Editing a minibinder against D,D-heptose 1,7-bisphosphate phosphatase

The target, an archaeal D,D-heptose 1,7-bisphosphate phosphatase: MNKALFIDRDGTINVDCPYCSKPEQIRIYKDAIDLIKSYKKFGFLIIVISNQSGIGRKLFSEQDAINFNESLNNCLKKFNSGIDKFYFCPHTPDDNCNCRKPKDGLIKRAMSENDIDLIGSIFVGDRDDIDGELARNMSMHYKILKRTGNEKVISYEECLKL

The starting design, a helical minibinder of 69 residues: KSLNDKEIDYYASETAPIVIASSDEAEAKRMIKDYFRKVLKDFTDEEIQGAVSRVYKLAKKKVKEKDAQ

Predicted starting complex, target first:
Amino acid sequence: MNKALFIDRDGTINVDCPYCSKPEQIRIYKDAIDLIKSYKKFGFLIIVISNQSGIGRKLFSEQDAINFNESLNNCLKKFNSGIDKFYFCPHTPDDNCNCRKPKDGLIKRAMSENDIDLIGSIFVGDRDDIDGELARNMSMHYKILKRTGNEKVISYEECLKL
Amino acid sequence: KSLNDKEIDYYASETAPIVIASSDEAEAKRMIKDYFRKVLKDFTDEEIQGAVSRVYKLAKKKVKEKDAQ
């Protein structure tokens, strides 16, 4: 069975940018790079779990979200911090889906596809009312990062020069 | 009551992700303690504190050994 770092995307890996969908808007937290690198050294799968209601709101397409994730991951790979799997919910709150965090649908899908030891895994996010609630409901280990706005970041432009 | 060596090794493995995520020893021990309150229901607070200390020591050693490789 695999151990996983389940990790939120926006506000955790990259600086939160509501409804951003273009790669040039990517700014990556250096501490997230270091965190992911540490878990990869331990043989953990790195699995992103994110809510992307901009798709359901028709602010950007599902393909835009895929392209954004690919561009983010290409940058992370330059730091040995590449993501193994991306799972996202495209729905708005009004859609009443089962996959929008804090609902557990994306975690359950990841478990069915990746043979996960959930007890030996951990969830990292920045929203206790969403990421923390999801982890508590699934009895997972979790940590909530406090984002103050003073964190060191790497821009997408800086990443392209590496 | 106390955990045997096999149980210490098991919990050190299962809590290693907590040690990796934690900024310091105090945070790691608090997170392990919260977990043990859920899974070691028959233990007193003193017995849980003892288990946390032993498990953290081994989990930290495992994390340090992996970092050195």
């Amino acid at each position: 069975m695999n151990k996983a770092l389940f990790i939120d995307r926006d506000g955790t890996i990259n600086v939160d940018c509501p409804y951003c969908s273009k790669p040039e808007q990517i700014r990556i937290y250096k501490d997230a790079i270091d965190l992911i690198k540490s878990y990869k050294k331990f043989g953990f799968l790195i699995i992103v779990i994110s809510n992307q209601s901009g798709i359901g709101r028709k602010l950007f397409s599902e393909q835009d979200a895929i392209n954004f994730n690919e561009s983010l991951n290409n940058c992370l790979k330059k730091f040995n911090s590449g993501i193994d799997k991306f799972y996202f919910c495209p729905h708005t709150p009004d859609d009443n889906c089962n996959c929008r965090k804090p609902k557990d649908g994306l975690i359950k899908r990841a478990m069915s596809e990746n043979d996960i030891d959930l007890i030996g895994s951990i969830f990292v996010g920045d929203r206790d009312d969403i990421d923390g609630e999801l982890a508590r409901n699934m009895s997972m280990h979790y940590k909530i990062l406090k984002r103050t706005g003073n964190e060191k970041v790497i821009s997408y432009e800086e990443c392209l020069k590496l | 009551k106390s955990l045997n060596d096999k149980e210490i090794d098991y919990y050190a493995s299962e809590t290693a992700p907590i040690v990796i995520a934690s900024s310091d020893e105090a945070e790691a021990k608090r997170m392990i303690k919260d977990y043990f309150r859920k899974v070691l229901k028959d233990f007193t607070d003193e017995e849980i504190q003892g288990a946390v200390s032993r498990v953290y020591k081994l989990a930290k050693k495992k994390v340090k050994e992996k970092d050195a490789q």

The site combines a target helix carrying Ser38, Tyr39, Lys41 and Phe42 with strand residues Lys3, Ile122 and Lys143 and loop residues Phe44, Ile119, Gly120 and His141. The binder's first helix lies across this surface, its second meets target His141 and Lys143, and its third reaches target Lys41 and Phe42.

All structures and outcomes here are computed, and none is confirmed by experiment. Each mutant is made from and compared with the baseline, the best design so far, and its edits carry forward only if it ranks higher.

The first mutant, D67L, ranks higher and becomes the baseline. In the binder's third helix, Asp67 offers only a backbone hydrogen bond to target Lys41. Leucine keeps that bond and also rests against target Ser38 and Lys41. Lysine has a long hydrocarbon stem beneath its charge, which probably makes it a good neighbour for a nonpolar side chain.

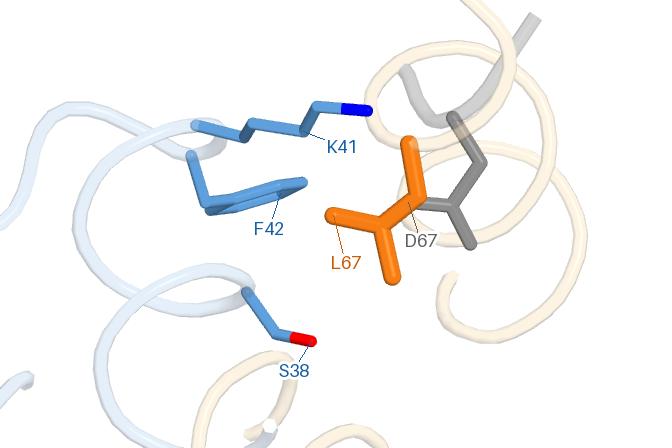
D67L beside target Ser38, Lys41 and Phe42, with the old side chain in gray, the new one in orange and target residues in blue. Here and below, any dashes link polar atoms that lie close in one sampled model; the text counts only contacts that most of the models share.

P17F with I18K ranks far lower. In the first helix, binder Phe17 extends proline's contacts with target Phe44 and Ile122 to Tyr39, Gly120 and His141, while binder Lys18 replaces nonpolar contact with target His141 by a hydrogen bond. Nearby, binder Ser13 and Glu14 lose hydrogen bonds to target Lys3 and Gly120, respectively. Either edit could be responsible for the drop.

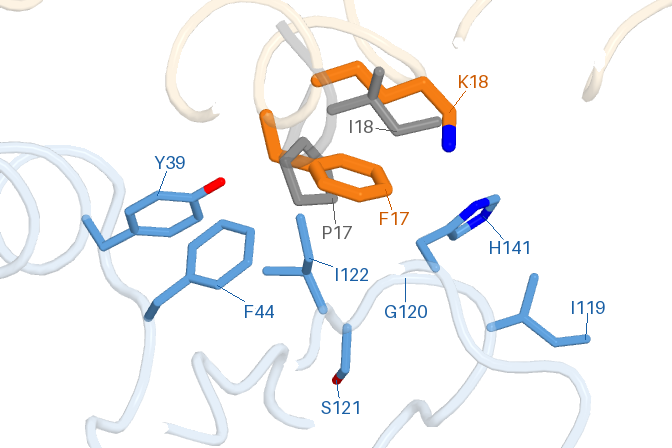
P17F and I18K with target Tyr39, Phe44, Gly120, Ile122 and His141.

The mutant carrying A21Y and S22Y ranks lower. Binder Ala21 makes backbone hydrogen bonds to target Tyr39 and Lys143, which tyrosine gives up to lie against target Asp34, Leu35 and Tyr39. Binder Tyr22, in the following loop, finds no steady partner. The added bulk may not repay the lost bonds.

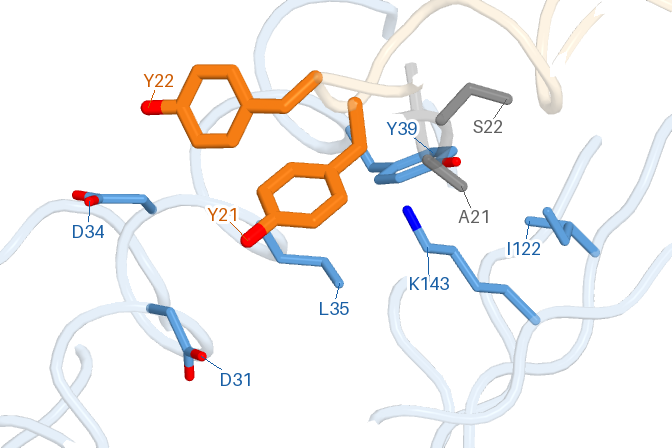
A21Y and S22Y with target Asp34, Leu35, Tyr39 and Lys143.

S23D plus A26E leaves the rank about unchanged. Binder Ser23 only grazes target Lys143, whereas aspartate forms a salt bridge with it. Binder position 26 has no steady contact before or after. An exposed salt bridge often gains little over contact with water, which may apply here.

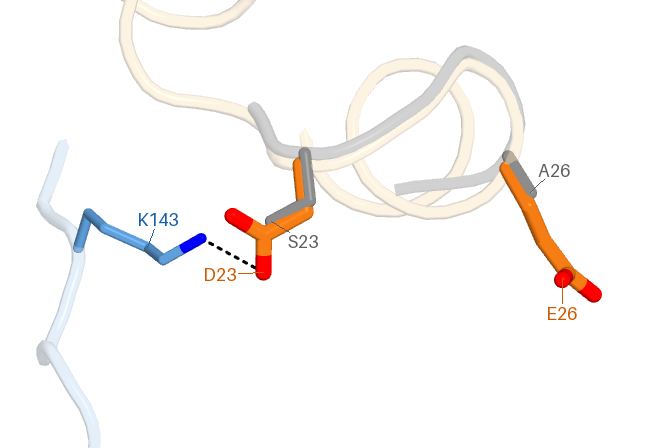
S23D and A26E with target Lys143.

With E27H and K66R, the design ranks far lower. Histidine removes the salt bridge from binder Glu27 to target Lys143, and binder Glu14 loses its bond to the target Gly120 backbone. Binder Arg66 stays against target Phe42 and adds contact with Lys41, including a hydrogen bond to its backbone. The lost salt bridge is a plausible cause, though it is not tested alone.

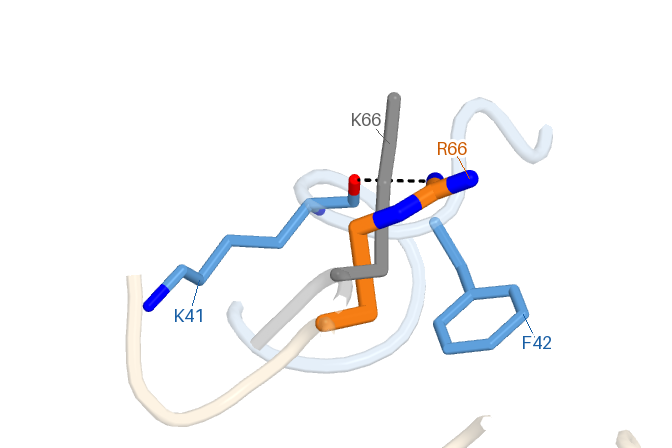
K66R beside target Lys41 and Phe42.

Y35F together with K66V ranks higher, and both edits enter the baseline. Without the hydroxyl, the binder's ring at 35 still meets target His141 and now also touches Ile119, a natural partner for a nonpolar group. Binder Val66 contacts target Phe42 as lysine does, and binder Gln69 gains a backbone hydrogen bond to target Lys41. The ring's new contact may explain the gain, but valine could contribute.

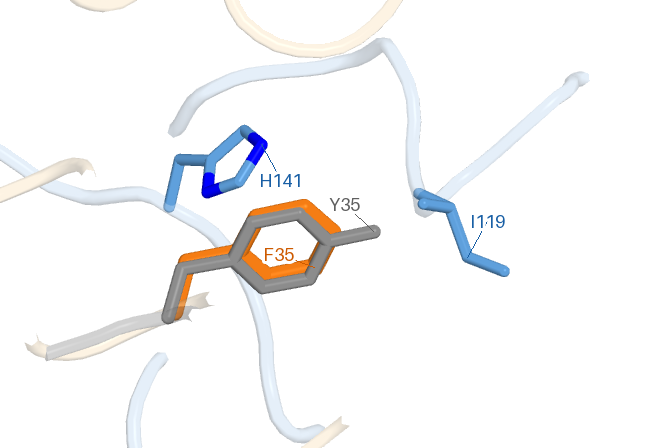
Y35F beside target Ile119 and His141.

The pair A16W and P17L ranks lower. Binder Trp16 meets the same target Phe42 as alanine, and binder Leu17 trades side-chain contact with target Tyr39 for His141. Some contacts appear elsewhere, but binder Glu14 loses its hydrogen bonds to target Gly120 and His141, as does binder Ala21 to target Tyr39. The larger residues may shift how the first helix sits.

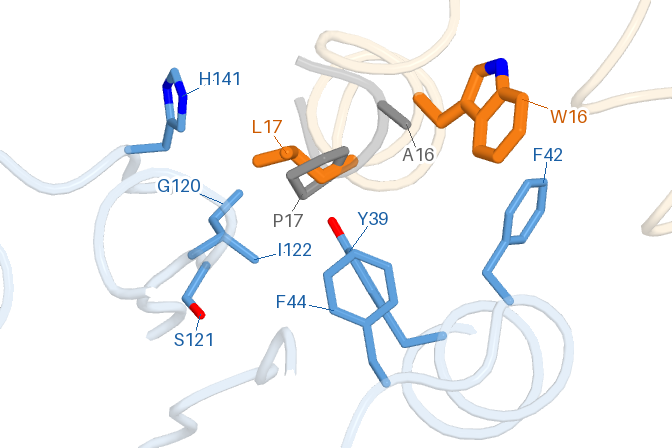
A16W and P17L among target Tyr39, Phe42, Phe44, Ile122 and His141.

E14H with I18N ranks about level with the baseline. Binder Glu14 forms a salt bridge with target Lys3 but lies near the like charge of Asp117. Histidine gives up the bridge, hydrogen bonds to target Asp117 and touches Ile119 and Gly120. Binder Asn18 keeps contact with target His141 and adds a hydrogen bond. Gains and losses appear to cancel.

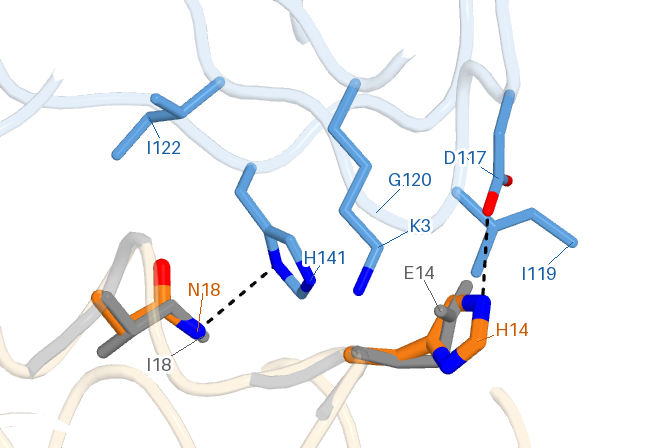
E14H and I18N with target Lys3, Asp117, Ile119, Gly120 and His141.

Combining E14Q and M31I makes no appreciable difference to the rank. Binder Gln14 loses the salt bridge and the bond to target Gly120, but hydrogen bonds to both Lys3 and Asp117 of the target. Binder Ile31 loses methionine's faint contact with target Tyr142. A neutral polar group seems able to stand in for the charge at binder position 14.

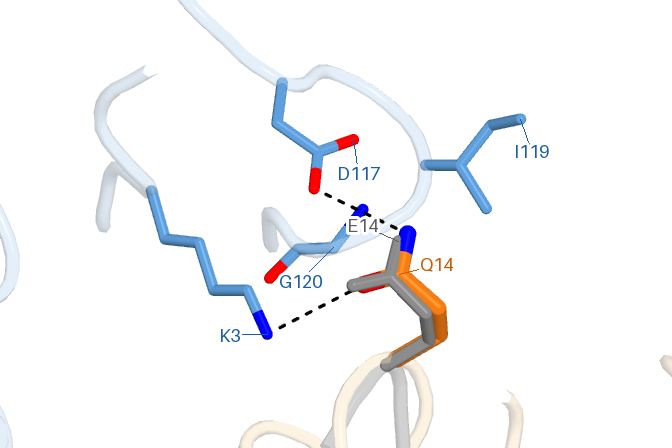
E14Q among target Lys3, Asp117, Ile119 and Gly120.

E14L with A68Y ranks lower. Binder Leu14 touches target Ile119, but its side chain cannot bond to Lys3 or the Gly120 backbone. Binder Tyr68 makes no lasting contact, and its neighbour Gln69 loses the bond to target Lys41. Unlike histidine and glutamine, leucine offers no polar replacement for what glutamate does, which may be the cost.

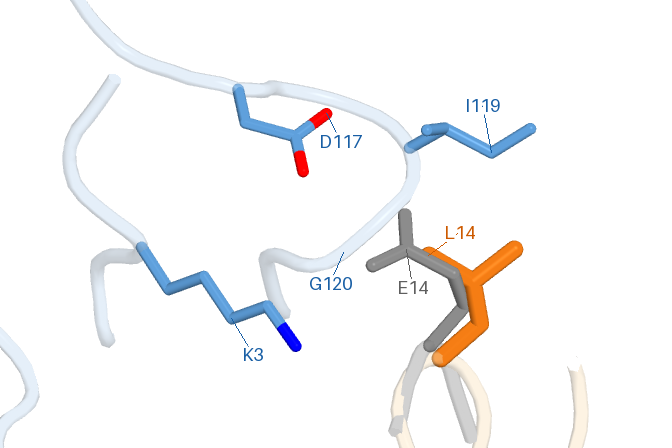
E14L among target Lys3, Asp117, Ile119 and Gly120.

A16N and A21Y together rank lower. Binder Asn16 exchanges contact with target Phe42 for a hydrogen bond to Lys3, which loses its salt bridge to binder Glu14. Binder Tyr21 again sacrifices the backbone bonds to target Tyr39 and Lys143. The repeated pattern casts suspicion on tyrosine here, although both mutants contain another edit.

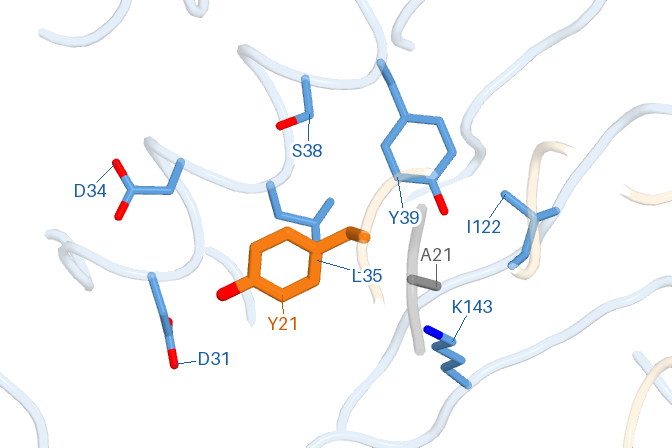
A21Y with target Asp34, Leu35, Ser38, Tyr39 and Lys143.

P17F with V66K ranks higher and becomes the baseline, restoring the binder's original Lys66 against target Phe42. Binder Phe17 spreads across target Phe44, Gly120, Ser121, Ile122 and His141. Binder Glu14 loses its bonds to target Gly120 and His141, but binder Ser23 and Lys38 gain bonds to target Lys143 and the Ser139 backbone, respectively. The broad aromatic contact plausibly helps. If so, the earlier drop with P17F may reflect I18K or the different baseline.

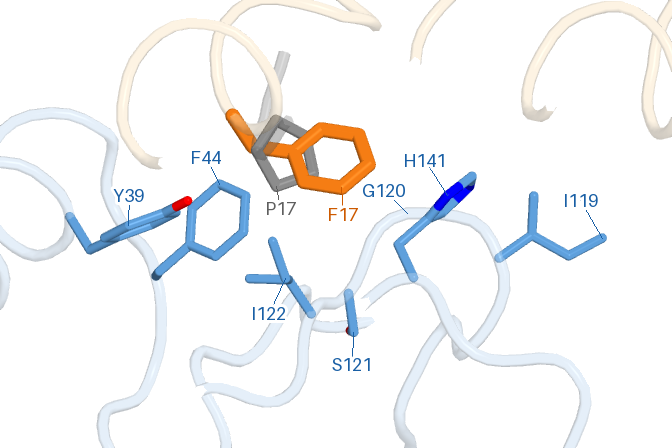
P17F among target Tyr39, Phe44, Gly120, Ser121, Ile122 and His141.

F17P and L67D, both returns to starting residues, rank far lower. Binder Pro17 no longer reaches target Gly120, Ser121 or His141. Binder Asp67 forms a salt bridge with target Lys41 but loses leucine's close fit against Ser38 and Lys41. The new charge pair apparently cannot make up for the contact lost at the two positions.

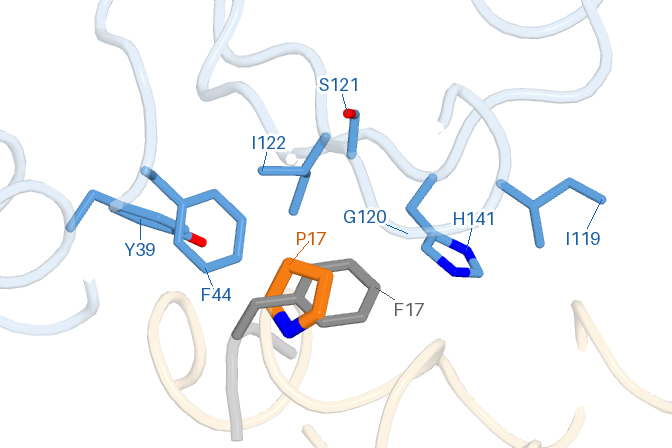
F17P among target Tyr39, Phe44, Gly120, Ser121, Ile122 and His141.

The mutant with E14K and K66A ranks far lower. Binder Lys14 puts a positive charge beside target Lys3, turning a salt bridge into a likely repulsion. Binder Ala66 still touches target Phe42, though with much less side chain to offer. Charge reversal is the readier explanation, but the edits are not separated.

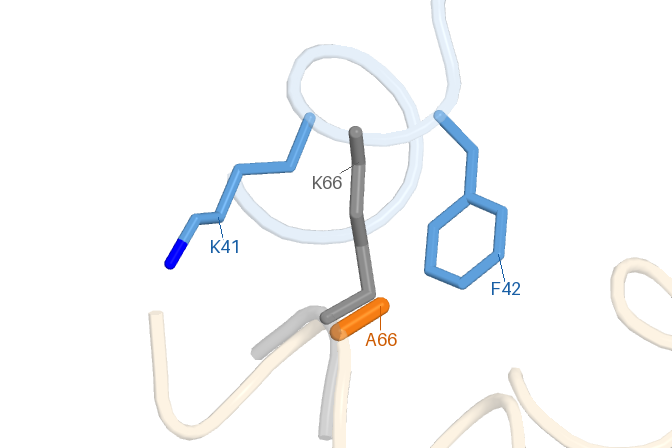
K66A beside target Lys41 and Phe42.

F35M alone ranks lower. Binder Phe35 lies against target Ile119 and His141, while methionine loses the former and only brushes the latter. Being nonpolar is apparently not enough here, and a flat, rigid ring probably covers this patch better than a flexible chain.

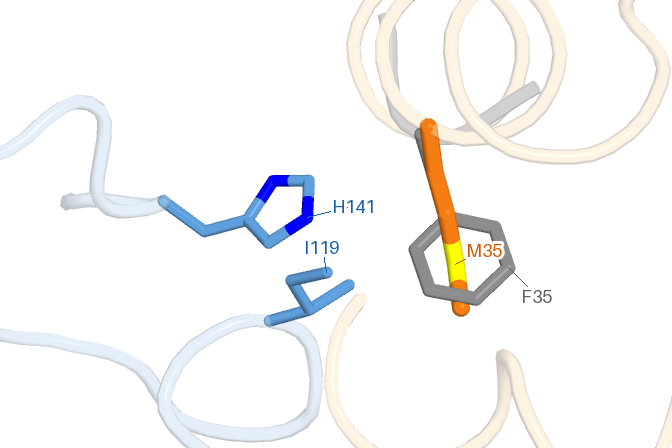
F35M beside target Ile119 and His141.

With I20W and F35H, the design ranks lower. The binder also settles in a different pose. Its position 20 leaves target Tyr39 and Phe42 for Leu35, Val124, Lys143 and Leu145, and its position 35 leaves target Ile119 and His141 for Phe42. With the interface rearranged, the result says little about either side chain in its former place.

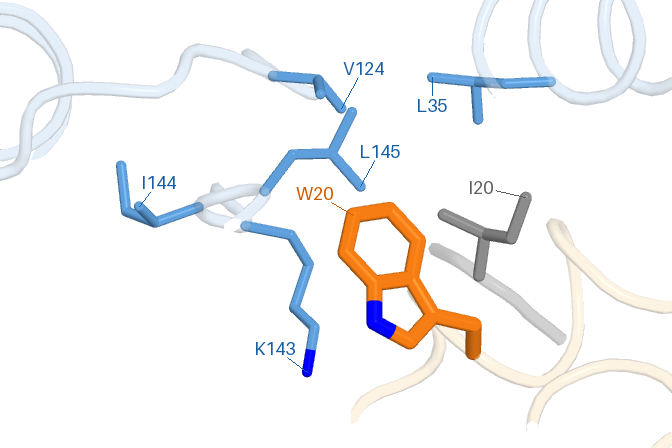
I20W with target Leu35, Val124, Lys143 and Leu145, the old binder laid onto the new pose.

F35W plus L67G ranks far lower. Binder Trp35 retains contact with target His141 but loses Ile119. Binder Gly67 keeps the backbone bond to target Lys41 and has no side chain to set against Ser38, Lys41 or Phe42. Both edits remove nonpolar contact, and glycine may also loosen the end of the third helix.

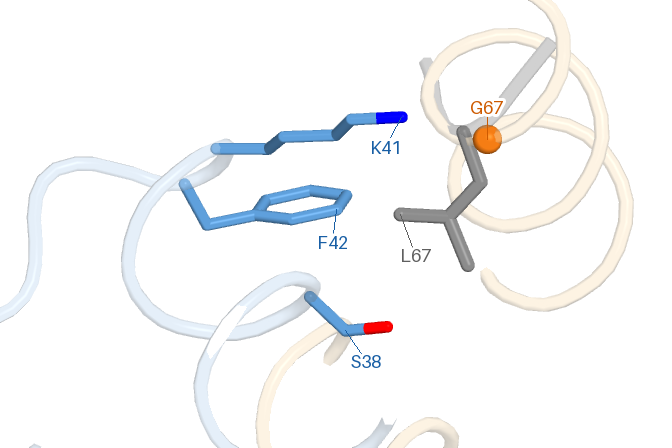
L67G beside target Ser38, Lys41 and Phe42.

M31Q ranks about the same as the baseline. Binder Met31 only skims the target, whereas glutamine hydrogen bonds to target His141 and the Tyr142 backbone. Binder Ile18 gains contact with target His141, and binder Leu67 loses its side-chain contact with target Lys41. The new bonds may merely repay the cost of taking an amide out of water.

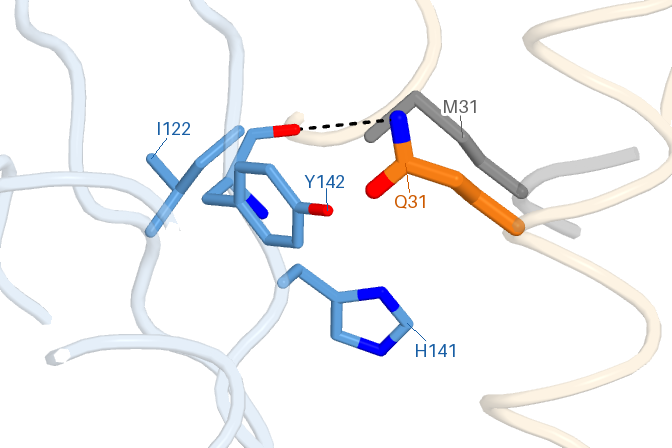
M31Q beside target Ile122, His141 and Tyr142.

A21S ranks lower. Binder Ala21 now sits lightly against target Leu35, Tyr39, Ile122 and Lys143, and serine makes firmer contact with Tyr39. The contacts do not explain the drop, though a hydroxyl without a bonding partner could carry a cost.

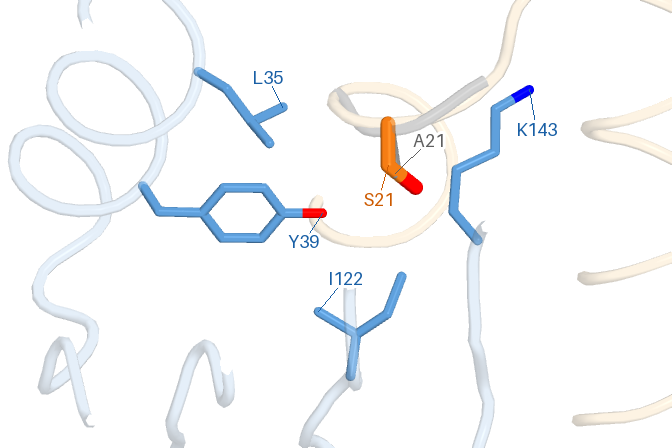
A21S among target Leu35, Tyr39, Ile122 and Lys143.

The best design overall is the baseline produced by P17F with V66K. It differs from the start by P17F, Y35F and D67L, ranks far higher than the start, and has a confidently predicted interface.

Its sequence: KSLNDKEIDYYASETAFIVIASSDEAEAKRMIKDFFRKVLKDFTDEEIQGAVSRVYKLAKKKVKEKLAQ

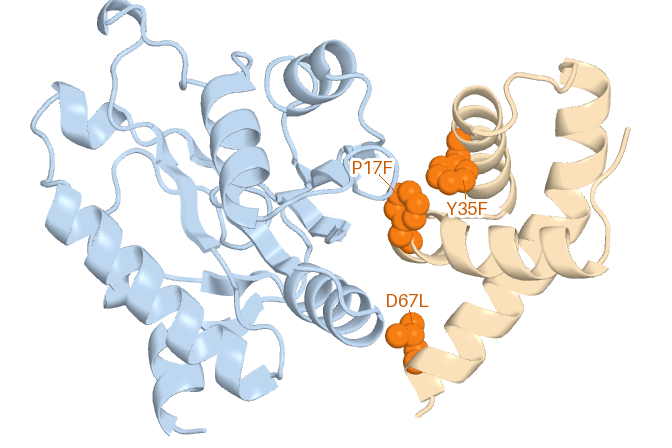
The final complex, with the target in pale blue, the binder in pale orange and side chains that differ from the start as orange spheres.

Against this target, the predictions favor well-fitted nonpolar side chains on all three binder helices. Binder Leu67 lies along target Ser38, Lys41 and Phe42, and outranks aspartate as a single edit. Binder Phe35 spans target Ile119 and His141, and likewise outranks methionine. Binder Phe17 covers the patch between target Phe44, Ile122 and His141, although its support comes only from paired edits. Around these, binder Ala16, Ile20, Val63 and Lys66 gather at target Phe42.

The predictions also favor polar partners for the target's Lys3 and Lys143. Binder Glu27 pairs with target Lys143, and binder Glu14 with target Lys3, while mutants with glutamine or histidine at 14 hold their rank. Extra polar contacts from binder positions 23 and 31 bring no clear predicted gain, and alanine remains the preferred residue at 21.

In the binder, the predictions argue directly against serine at 21, methionine at 35 and aspartate at 67. With less certainty, because the edits come in pairs, they also disfavor lysine or leucine at 14, lysine at 18, large aromatics at 16, 20 or 21, histidine at 27, histidine or tryptophan at 35, and glycine at 67.